Minibinder rounds against a bacterial lipoate-protein ligase

The target is a lipoate-protein ligase from bacteria; the sequence used may be one domain of it.

Target sequence: MIRCIYSPFTDIYFHLAAEEYLLKQGNEDIFMLWQDTPSVVIGKHQRLRSEVDQEWAEREQVHIARRFSGGGAVYHDLGNVNLTFIETTPRLPEFVTYLQRTLDFLNSMGLMATGGERLGIYLNGLKISGSAQCLYKDRVLYHCTLLYDTDLTALHQALNPAPMVDDETLSSVYAVPSVRSEVTNIRRHLSAGTVTDFKEKAFQYFSKSQSVSAFTKEEIEAVNQLREEKYIQKEWIYSR

Starting binder, 65 residues: EDEEDIEEAFERLVILLEKLKQLDDDDNHSIAKALQEILMLLYMKFNEKTGGQSDFVFDFSFADF

Computed backbone of the complex, before any changes:
Amino acid sequence: MIRCIYSPFTDIYFHLAAEEYLLKQGNEDIFMLWQDTPSVVIGKHQRLRSEVDQEWAEREQVHIARRFSGGGAVYHDLGNVNLTFIETTPRLPEFVTYLQRTLDFLNSMGLMATGGERLGIYLNGLKISGSAQCLYKDRVLYHCTLLYDTDLTALHQALNPAPMVDDETLSSVYAVPSVRSEVTNIRRHLSAGTVTDFKEKAFQYFSKSQSVSAFTKEEIEAVNQLREEKYIQKEWIYSR
Amino acid sequence: EDEEDIEEAFERLVILLEKLKQLDDDDNHSIAKALQEILMLLYMKFNEKTGGQSDFVFDFSFADF
Repeated sequence: MIRCIYSPFTDIYFHLAAEEYLLKQGNEDIFMLWQDTPSVVIGKHQRLRSEVDQEWAEREQVHIARRFSGGGAVYHDLGNVNLTFIETTPRLPEFVTYLQRTLDFLNSMGLMATGGERLGIYLNGLKISGSAQCLYKDRVLYHCTLLYDTDLTALHQALNPAPMVDDETLSSVYAVPSVRSEVTNIRRHLSAGTVTDFKEKAFQYFSKSQSVSAFTKEEIEAVNQLREEKYIQKEWIYSR
Repeated sequence: EDEEDIEEAFERLVILLEKLKQLDDDDNHSIAKALQEILMLLYMKFNEKTGGQSDFVFDFSFADF
């Protein structure tokens, strides 16, 4: 039985803290559907200055965050929908399983989405989803973005770092760069629908025959504490 | 101390693995897949040895977020 959470929040720092909290606390299998106001999210091992146009982000009031999973930089806004799966596994996880669940959902809507070995999702060769994964003890986390009706101009501007910020020292050798891909929005490949419609269809699909519950008050308090102690802190965001 | 050294080694190896996966070459993809499986097995052994007491998260991603 999977516990399915439709997040009522749009705060990137809350959601990143929620993912870590849910991964590390308890043993429930989790599905969470979430989205954020405009945010740039870099991977754990990335250098912020190499991935993000910080001045643009500050001018446009775009949040800058670091997640606890690896991989490349992403842009979130309210046209972007995120999915998180957290499961207890007794064996070596096969991450293609989570990719396939997401593909099955997308293709149930009449799309012709395909996956690659890098666990991205594509429509006609254009990327609509990236993913990251991690393990904590016997628990696996898989999360992905879905570009439904994302502001692609803002995406490209946010992920266009300022010139002359390159550093070829040893620390730059140990930083993970993003792998850039040409992107599209899912909405362009559907005849109609809002992001709200898409969220409802996604949640109904993944919560079918499962339990649905909100964050408890105790969970919100613990997640907010982790948010304050880690995810909003410059020490974490600029740790590279 | 030994735990922290092993965790640091995992972090370095995960970063190198992610960079290896970014190379568009069939030989490097096969090597990266094998290394990923080895590292995941070592992580499971590390987790067993520590009795689940480590706060370490083994992260990796293929994602072009």

Structures and outcomes alike are computed, not measured: each effect on binding is a call based on how a structure prediction model scored the interface.

Round 1. The edits were Gln22Ala and Phe60Thr. In the parent, binder Gln22 on the first helix hydrogen-bonded to the backbone of target Pro177 and lay against Pro177 and Val179. Binder Phe60, on the strand, sat against target Phe95 and Gln133 and paired backbone to backbone with Gln133. The pair was predicted to be tolerated, with no real change, and the parent stayed. Ala22 still met Pro177, and Thr60 kept Phe95 and the strand pairing, which may be why so little was lost.

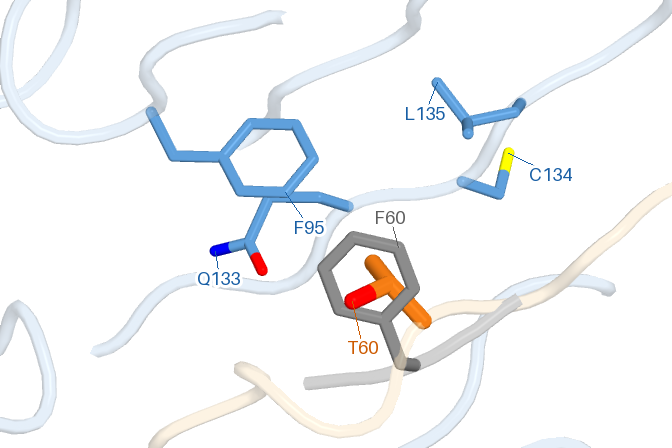
Close-up of Phe60Thr, with the old side chain in gray, the new one in orange and target residues Phe95, Gln133, Cys134 and Leu135 in blue. Dashes in these pictures mark polar contacts in a single prediction; only those that persist from model to model count as bonds in the text.

Round 2. The edits were Met40Gln and Asp64Ser. Binder Met40, on the second helix, rested on target Leu92, Pro93, Phe95 and Leu135. Binder Asp64, near the C-terminus, formed salt bridges with target Arg118 and Lys127 and touched Val179. The prediction put the double edit level with the parent, which was kept. Gln40 held only Leu92. Ser64 gave up both salt bridges but met Gly72, and its backbone bond to Lys127 survived. That retained backbone bond may have softened the loss of charge pairing.

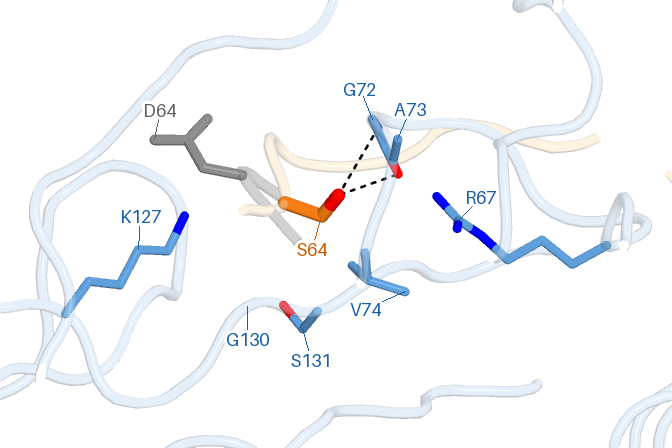
Close-up of Asp64Ser near target residues Arg67, Gly72, Ala73, Val74, Lys127, Gly130 and Ser131.

Round 3. The edits were Phe58Leu and, again, Asp64Ser. Binder Phe58, on the strand, packed against target Leu135 and paired with its backbone; Asp64 had the contacts described in round 2. This combination was predicted to stabilize the complex, and it became the new parent. Leu58 kept both contacts with Leu135. Ser64 touched Gly72, kept its backbone bond to Lys127 and added a side-chain hydrogen bond to the backbone of Val179. That bond may have helped, but neither edit was tested alone, so the credit stays shared.

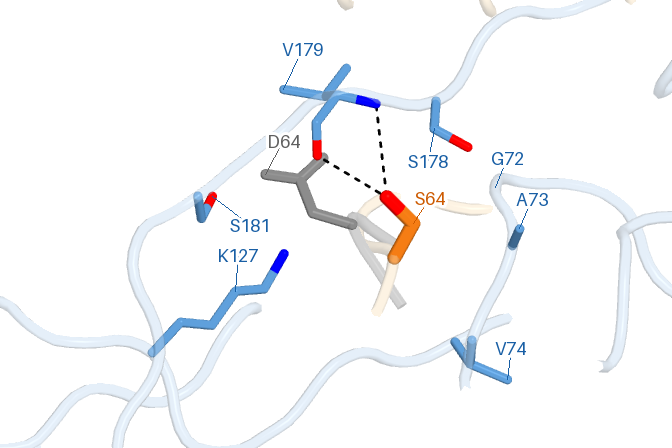
Close-up of Asp64Ser near target residues Gly72, Ala73, Val74, Lys127, Ser178, Val179 and Ser181.

Round 4. The edits were Ser61Gly and Ala63Met. Binder Ser61, on the strand, touched target Gly70, Gly71 and Ala132 and hydrogen-bonded to the backbone of Ser131. Binder Ala63 offered only backbone pairing with Ser131. The new pair came out ahead in the prediction and was carried forward as the parent. Gly61 made only slight contact, while Met63 reached target Arg67, Val74, Gly130, Ser131, Ala132, His143 and Cys144 and also paired with the backbone of Gly72. The larger apolar side chain probably contributed, though the edits were not separated.

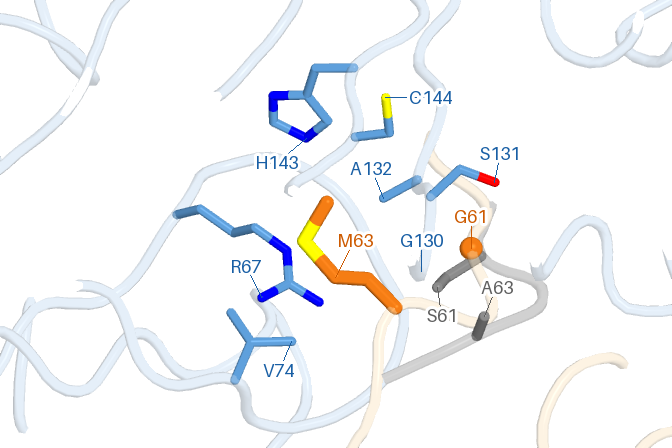
Close-up of Ala63Met and Ser61Gly near target residues Arg67, Val74, Gly130, Ser131, Ala132, His143 and Cys144.

Round 5. The edits were Glu4Lys and Asn28Asp. Binder Glu4, on the first helix, and Asn28, on the second, had no steady contact with the target. The change was expected neither to help nor to hurt, and the parent was retained. Lys4 and Asp28 made no steady contact either, which fits the flat result.

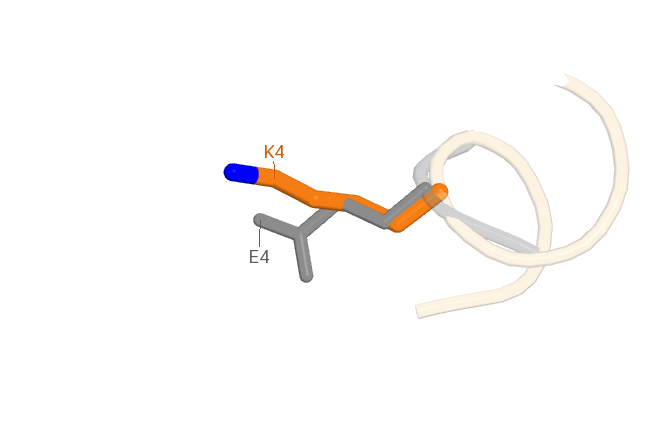
Close-up of Glu4Lys, with no target residue close enough to be drawn.

Round 6. The edits were Asp59Asn and Phe60Ser. Binder Asp59, on the strand, formed a salt bridge with target Lys44 and hydrogen bonds to His45 and the backbone of Gly70. Its neighbor Phe60 packed on target Phe95 and Leu135. Together the edits were predicted to be severely damaging, so the parent stood. Asn59 kept the His45 bond but had no charge to pair with Lys44, and Ser60 lost both apolar contacts while keeping its backbone pairing. The missing negative charge is a likely factor, but Phe60Ser may share the blame.

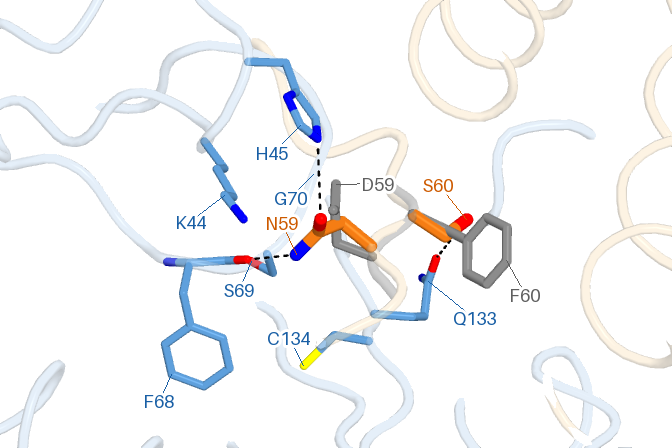
Close-up of Asp59Asn and Phe60Ser near target residues Lys44, His45, Phe68, Ser69, Gly70, Gln133 and Cys134.

Round 7. The edits were Phe56Tyr and Val57Ile. Binder Phe56 only grazed target Leu135 and Tyr136, while Val57 packed on Cys134 and Tyr136. Predicted binding was essentially unchanged, and the parent was not replaced. Tyr56 still only grazed the same residues. Ile57 kept its neighbors and also reached Lys24 and Phe68, yet the added contact brought no predicted gain; the contacts do not say why.

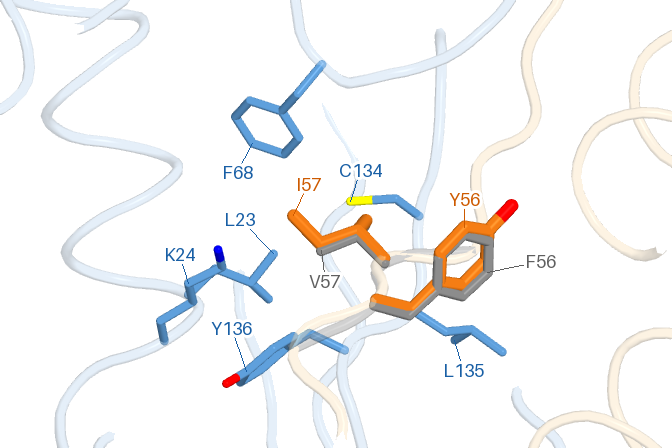
Close-up of Val57Ile and Phe56Tyr near target residues Leu23, Lys24, Phe68, Cys134, Leu135 and Tyr136.

Round 8. The edits were Met40Gln and Phe62Val. Met40 still covered target Leu92, Pro93, Phe95 and Leu135; binder Phe62 lay against Arg118 and paired with the backbone of Ser131. The model again saw no clear difference, and the parent remained. Gln40 kept Leu92 and Leu135. Val62 lost Arg118 but held the Ser131 pairing and added one with Gly72, so backbone contacts may have offset the smaller side chain.

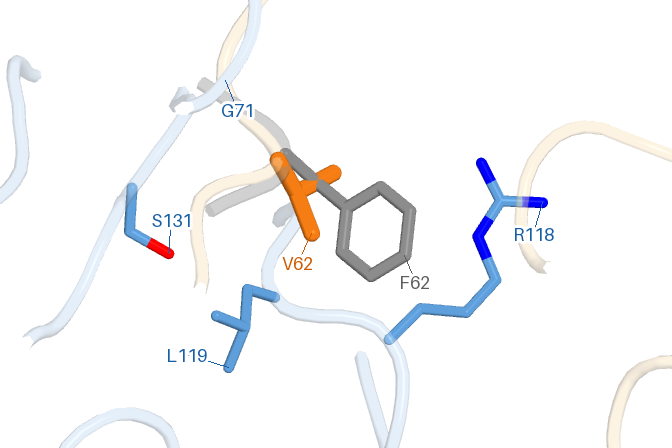
Close-up of Phe62Val near target residues Gly71, Arg118, Leu119 and Ser131.

Round 9. The edits were Leu41Phe and Leu58Ile. Binder Leu41, on the second helix, touched target Leu92, and Leu58 packed on and paired with Leu135. The result was predicted to be on a par with the parent, which was kept. Phe41 scarcely met Leu92, while Ile58 preserved both contacts with Leu135, as might be expected of an apolar side chain of similar size.

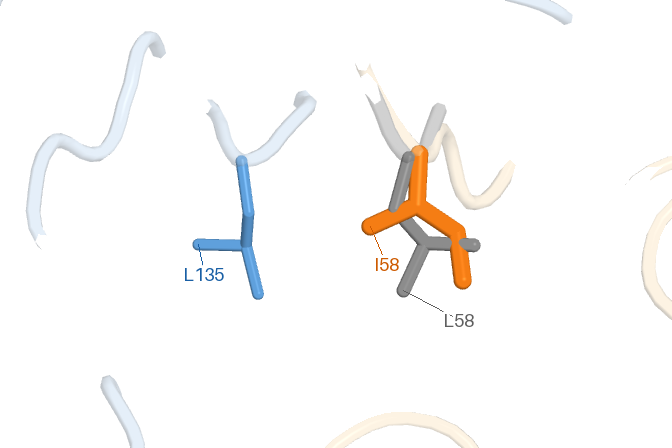
Close-up of Leu58Ile near target residue Leu135.

Round 10. The edits were Phe62Tyr and Phe65Glu. Phe62 had the contacts given in round 8. Binder Phe65, the last residue, packed among target Val74, Lys127, Ser129, Thr145, Leu147, Leu155 and Val183. Surprisingly, the pair was predicted to be tolerated, with binding about as before, and the parent held. Tyr62 touched Arg118 and Leu119. Glu65 lost much of the apolar contact but lay near Arg180, whose opposite charge may have compensated.

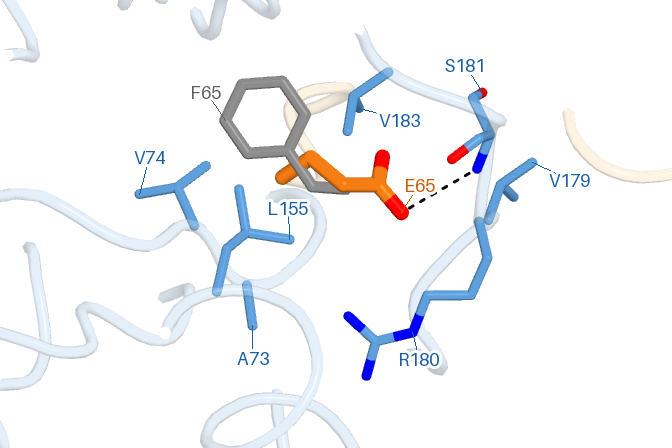
Close-up of Phe65Glu near target residues Ala73, Val74, Leu155, Val179, Arg180, Ser181 and Val183.

Round 11. The edits were Gln22Glu and Phe56Glu. Gln22 again bonded to the backbone of target Pro177 and touched Val179, while Phe56 grazed Leu135 and Tyr136. This version was predicted to bind worse, and the parent was kept. Glu22 lost the Pro177 contacts and Glu56 still only grazed its neighbors. Since Ala22 had lost the same hydrogen bond without a predicted cost, the added negative charges are the likelier problem, at one site or both.

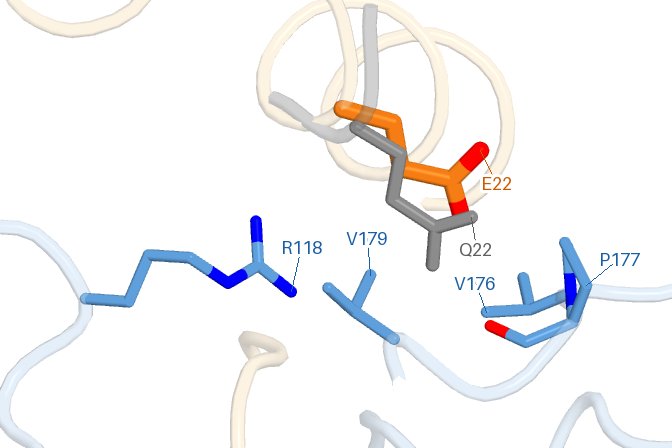
Close-up of Gln22Glu near target residues Arg118, Val176, Pro177 and Val179.

Round 12. The edits were Asp59Lys and Ser64Phe. Asp59 held its salt bridge with target Lys44 and its bonds to His45 and Gly70; Ser64 touched Gly72 and bonded to the backbone of Val179. The double edit fell far behind in the prediction and was dropped. Phe64 gained contact with Gly71, Ser178 and Val179, but Lys59 now lay against Lys44, where like charges would repel. That is a plausible cause, though Ser64Phe could also have hurt.

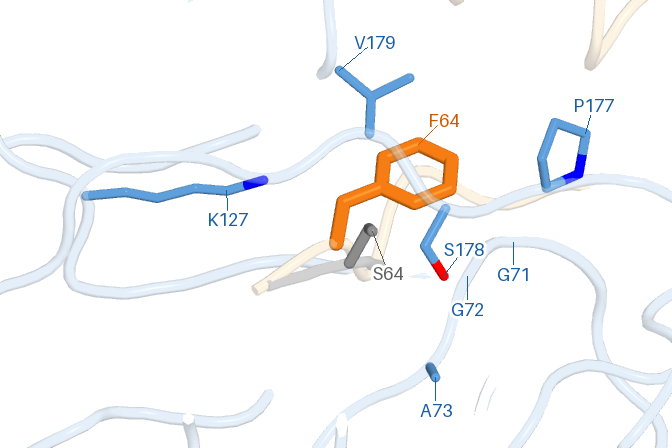
Close-up of Ser64Phe near target residues Gly71, Gly72, Ala73, Lys127, Pro177, Ser178 and Val179.

Round 13. The edits were Asp59Tyr and Met63Glu. Asp59 had the same polar contacts as before, and Met63 filled the space around target Arg67, Val74, Ala132, His143 and Cys144. The pair was predicted to destabilize the complex strongly, and the parent stayed. Tyr59 packed on Lys44, His45, Phe68 and Ser69 without the salt bridge. Glu63 gained salt bridges with Arg118 and Lys127 but left the Met63 site, and the new charge pairs apparently did not repay the combined losses.

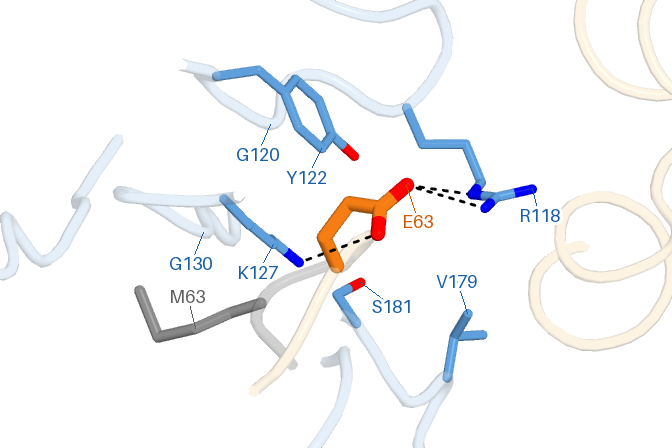
Close-up of Met63Glu near target residues Arg118, Gly120, Tyr122, Lys127, Gly130, Val179 and Ser181.

Round 14. The edits were Glu18Gln and Phe60Ile. Binder Glu18, on the first helix, touched target Val176; Phe60 packed on Phe95 and Leu135 and paired with the backbones of Gly70 and Gln133. Predicted binding barely moved, so the parent was unchanged. Gln18 kept Val176 and bonded to the backbone of Gly71. Ile60 still met Phe95 and paired with Gln133, suggesting that an apolar side chain there need not be aromatic.

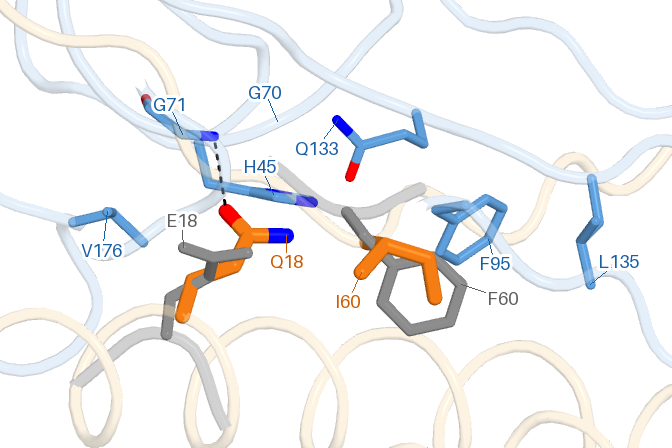
Close-up of Phe60Ile and Glu18Gln near target residues His45, Gly70, Gly71, Phe95, Gln133, Leu135 and Val176.

Round 15. The edits were Glu18Lys and His29Asn. Glu18 touched target Val176, and binder His29, on the second helix, hydrogen-bonded to Glu117. The combination was predicted to be highly damaging and was not kept. Lys18 only skimmed Gly70 and Gly71, and Asn29 had no steady contact. The reversed charge at position 18 may matter, since neutral Gln18 had been tolerated, but these few lost contacts do not fully explain so large a drop.

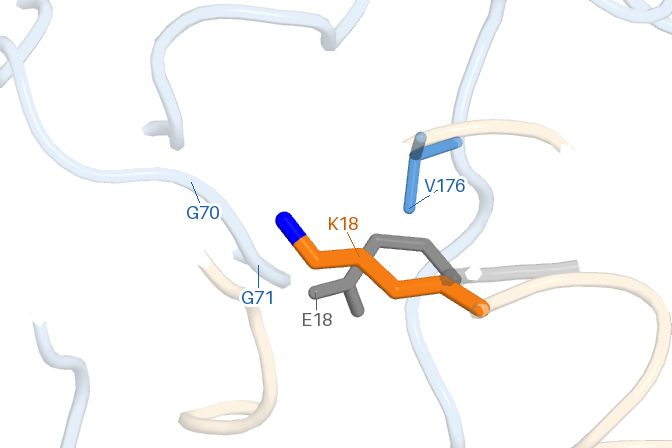
Close-up of Glu18Lys near target residues Gly70, Gly71 and Val176.

Round 16. The edits were His29Phe and Met40Arg. His29 was bonded to target Glu117, and Met40 sat on Leu92, Pro93, Phe95 and Leu135. The change came out behind in the prediction, leaving the parent in place. Phe29 packed on Glu117 and Arg118 but lost the hydrogen bond. Arg40 kept Leu92 and Phe95 and bonded to the backbone of Pro93. A charge on this mostly apolar patch may be unfavorable, as uncharged Gln40 had been tolerated, but His29Phe could also contribute.

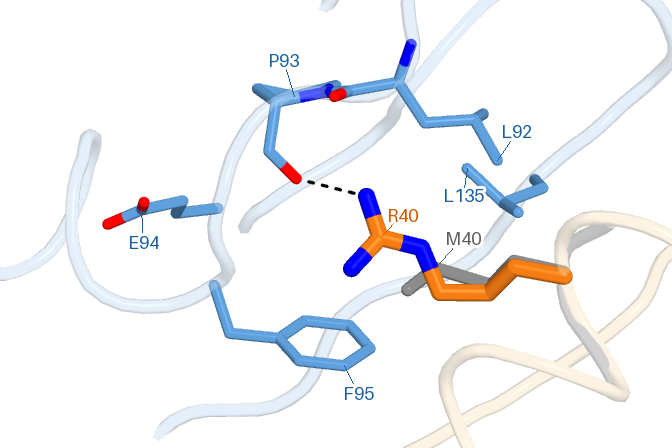
Close-up of Met40Arg near target residues Leu92, Pro93, Glu94, Phe95 and Leu135.

The overall best was therefore the round 4 design, carrying Phe58Leu, Ser61Gly, Ala63Met and Asp64Ser. It is predicted to bind far better than the start.

Final binder: EDEEDIEEAFERLVILLEKLKQLDDDDNHSIAKALQEILMLLYMKFNEKTGGQSDFVLDFGFMSF

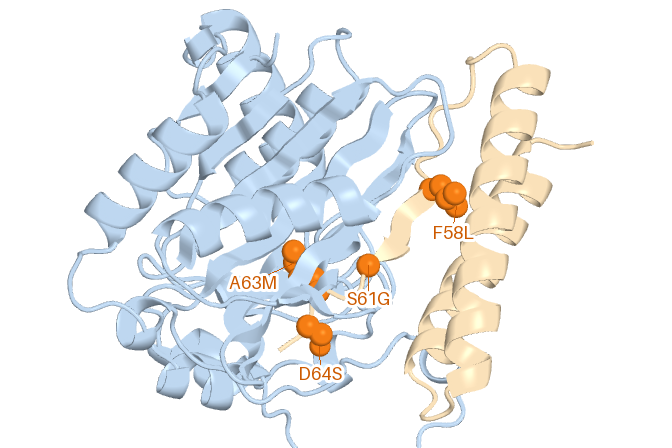
The whole final complex, with the target in pale blue, the binder in pale orange and the side chains that differ from the start as orange spheres.

What this target wants from a binder

The predictions favor a binder strand, residues 58 to 63, that pairs with the target backbone around Leu135, Gln133 and Ser131. Position 58 suits an apolar side chain such as Leu or Ile. Position 60 accepted Phe, Ile or Thr; Ser appeared only in a damaging pair. At 63, Met is favored for its reach into the site around Val74 and His143, though its gain came together with Gly61.

Asp59 is the residue to protect. Asn, Lys and Tyr there all accompanied large predicted losses, always beside a second edit, and each removed the negative charge facing target Lys44. Ser64 is a sound choice near Gly72 and Val179, while Phe64 is suspect.

On the helices, position 40 took Met or Gln, but Arg is best avoided. Position 18 took Glu or Gln, but Lys is doubtful. Position 22 took Gln or Ala, with Glu less promising. His29 is worth keeping opposite target Glu117, since both replacements came with losses, though neither was tested alone. Positions 62 and 65 look more forgiving: Val or Tyr at 62 and Glu at 65 made no clear difference. More contact did not reliably mean better predicted binding; matching charge and polarity to the neighboring target residues seems the safer guide.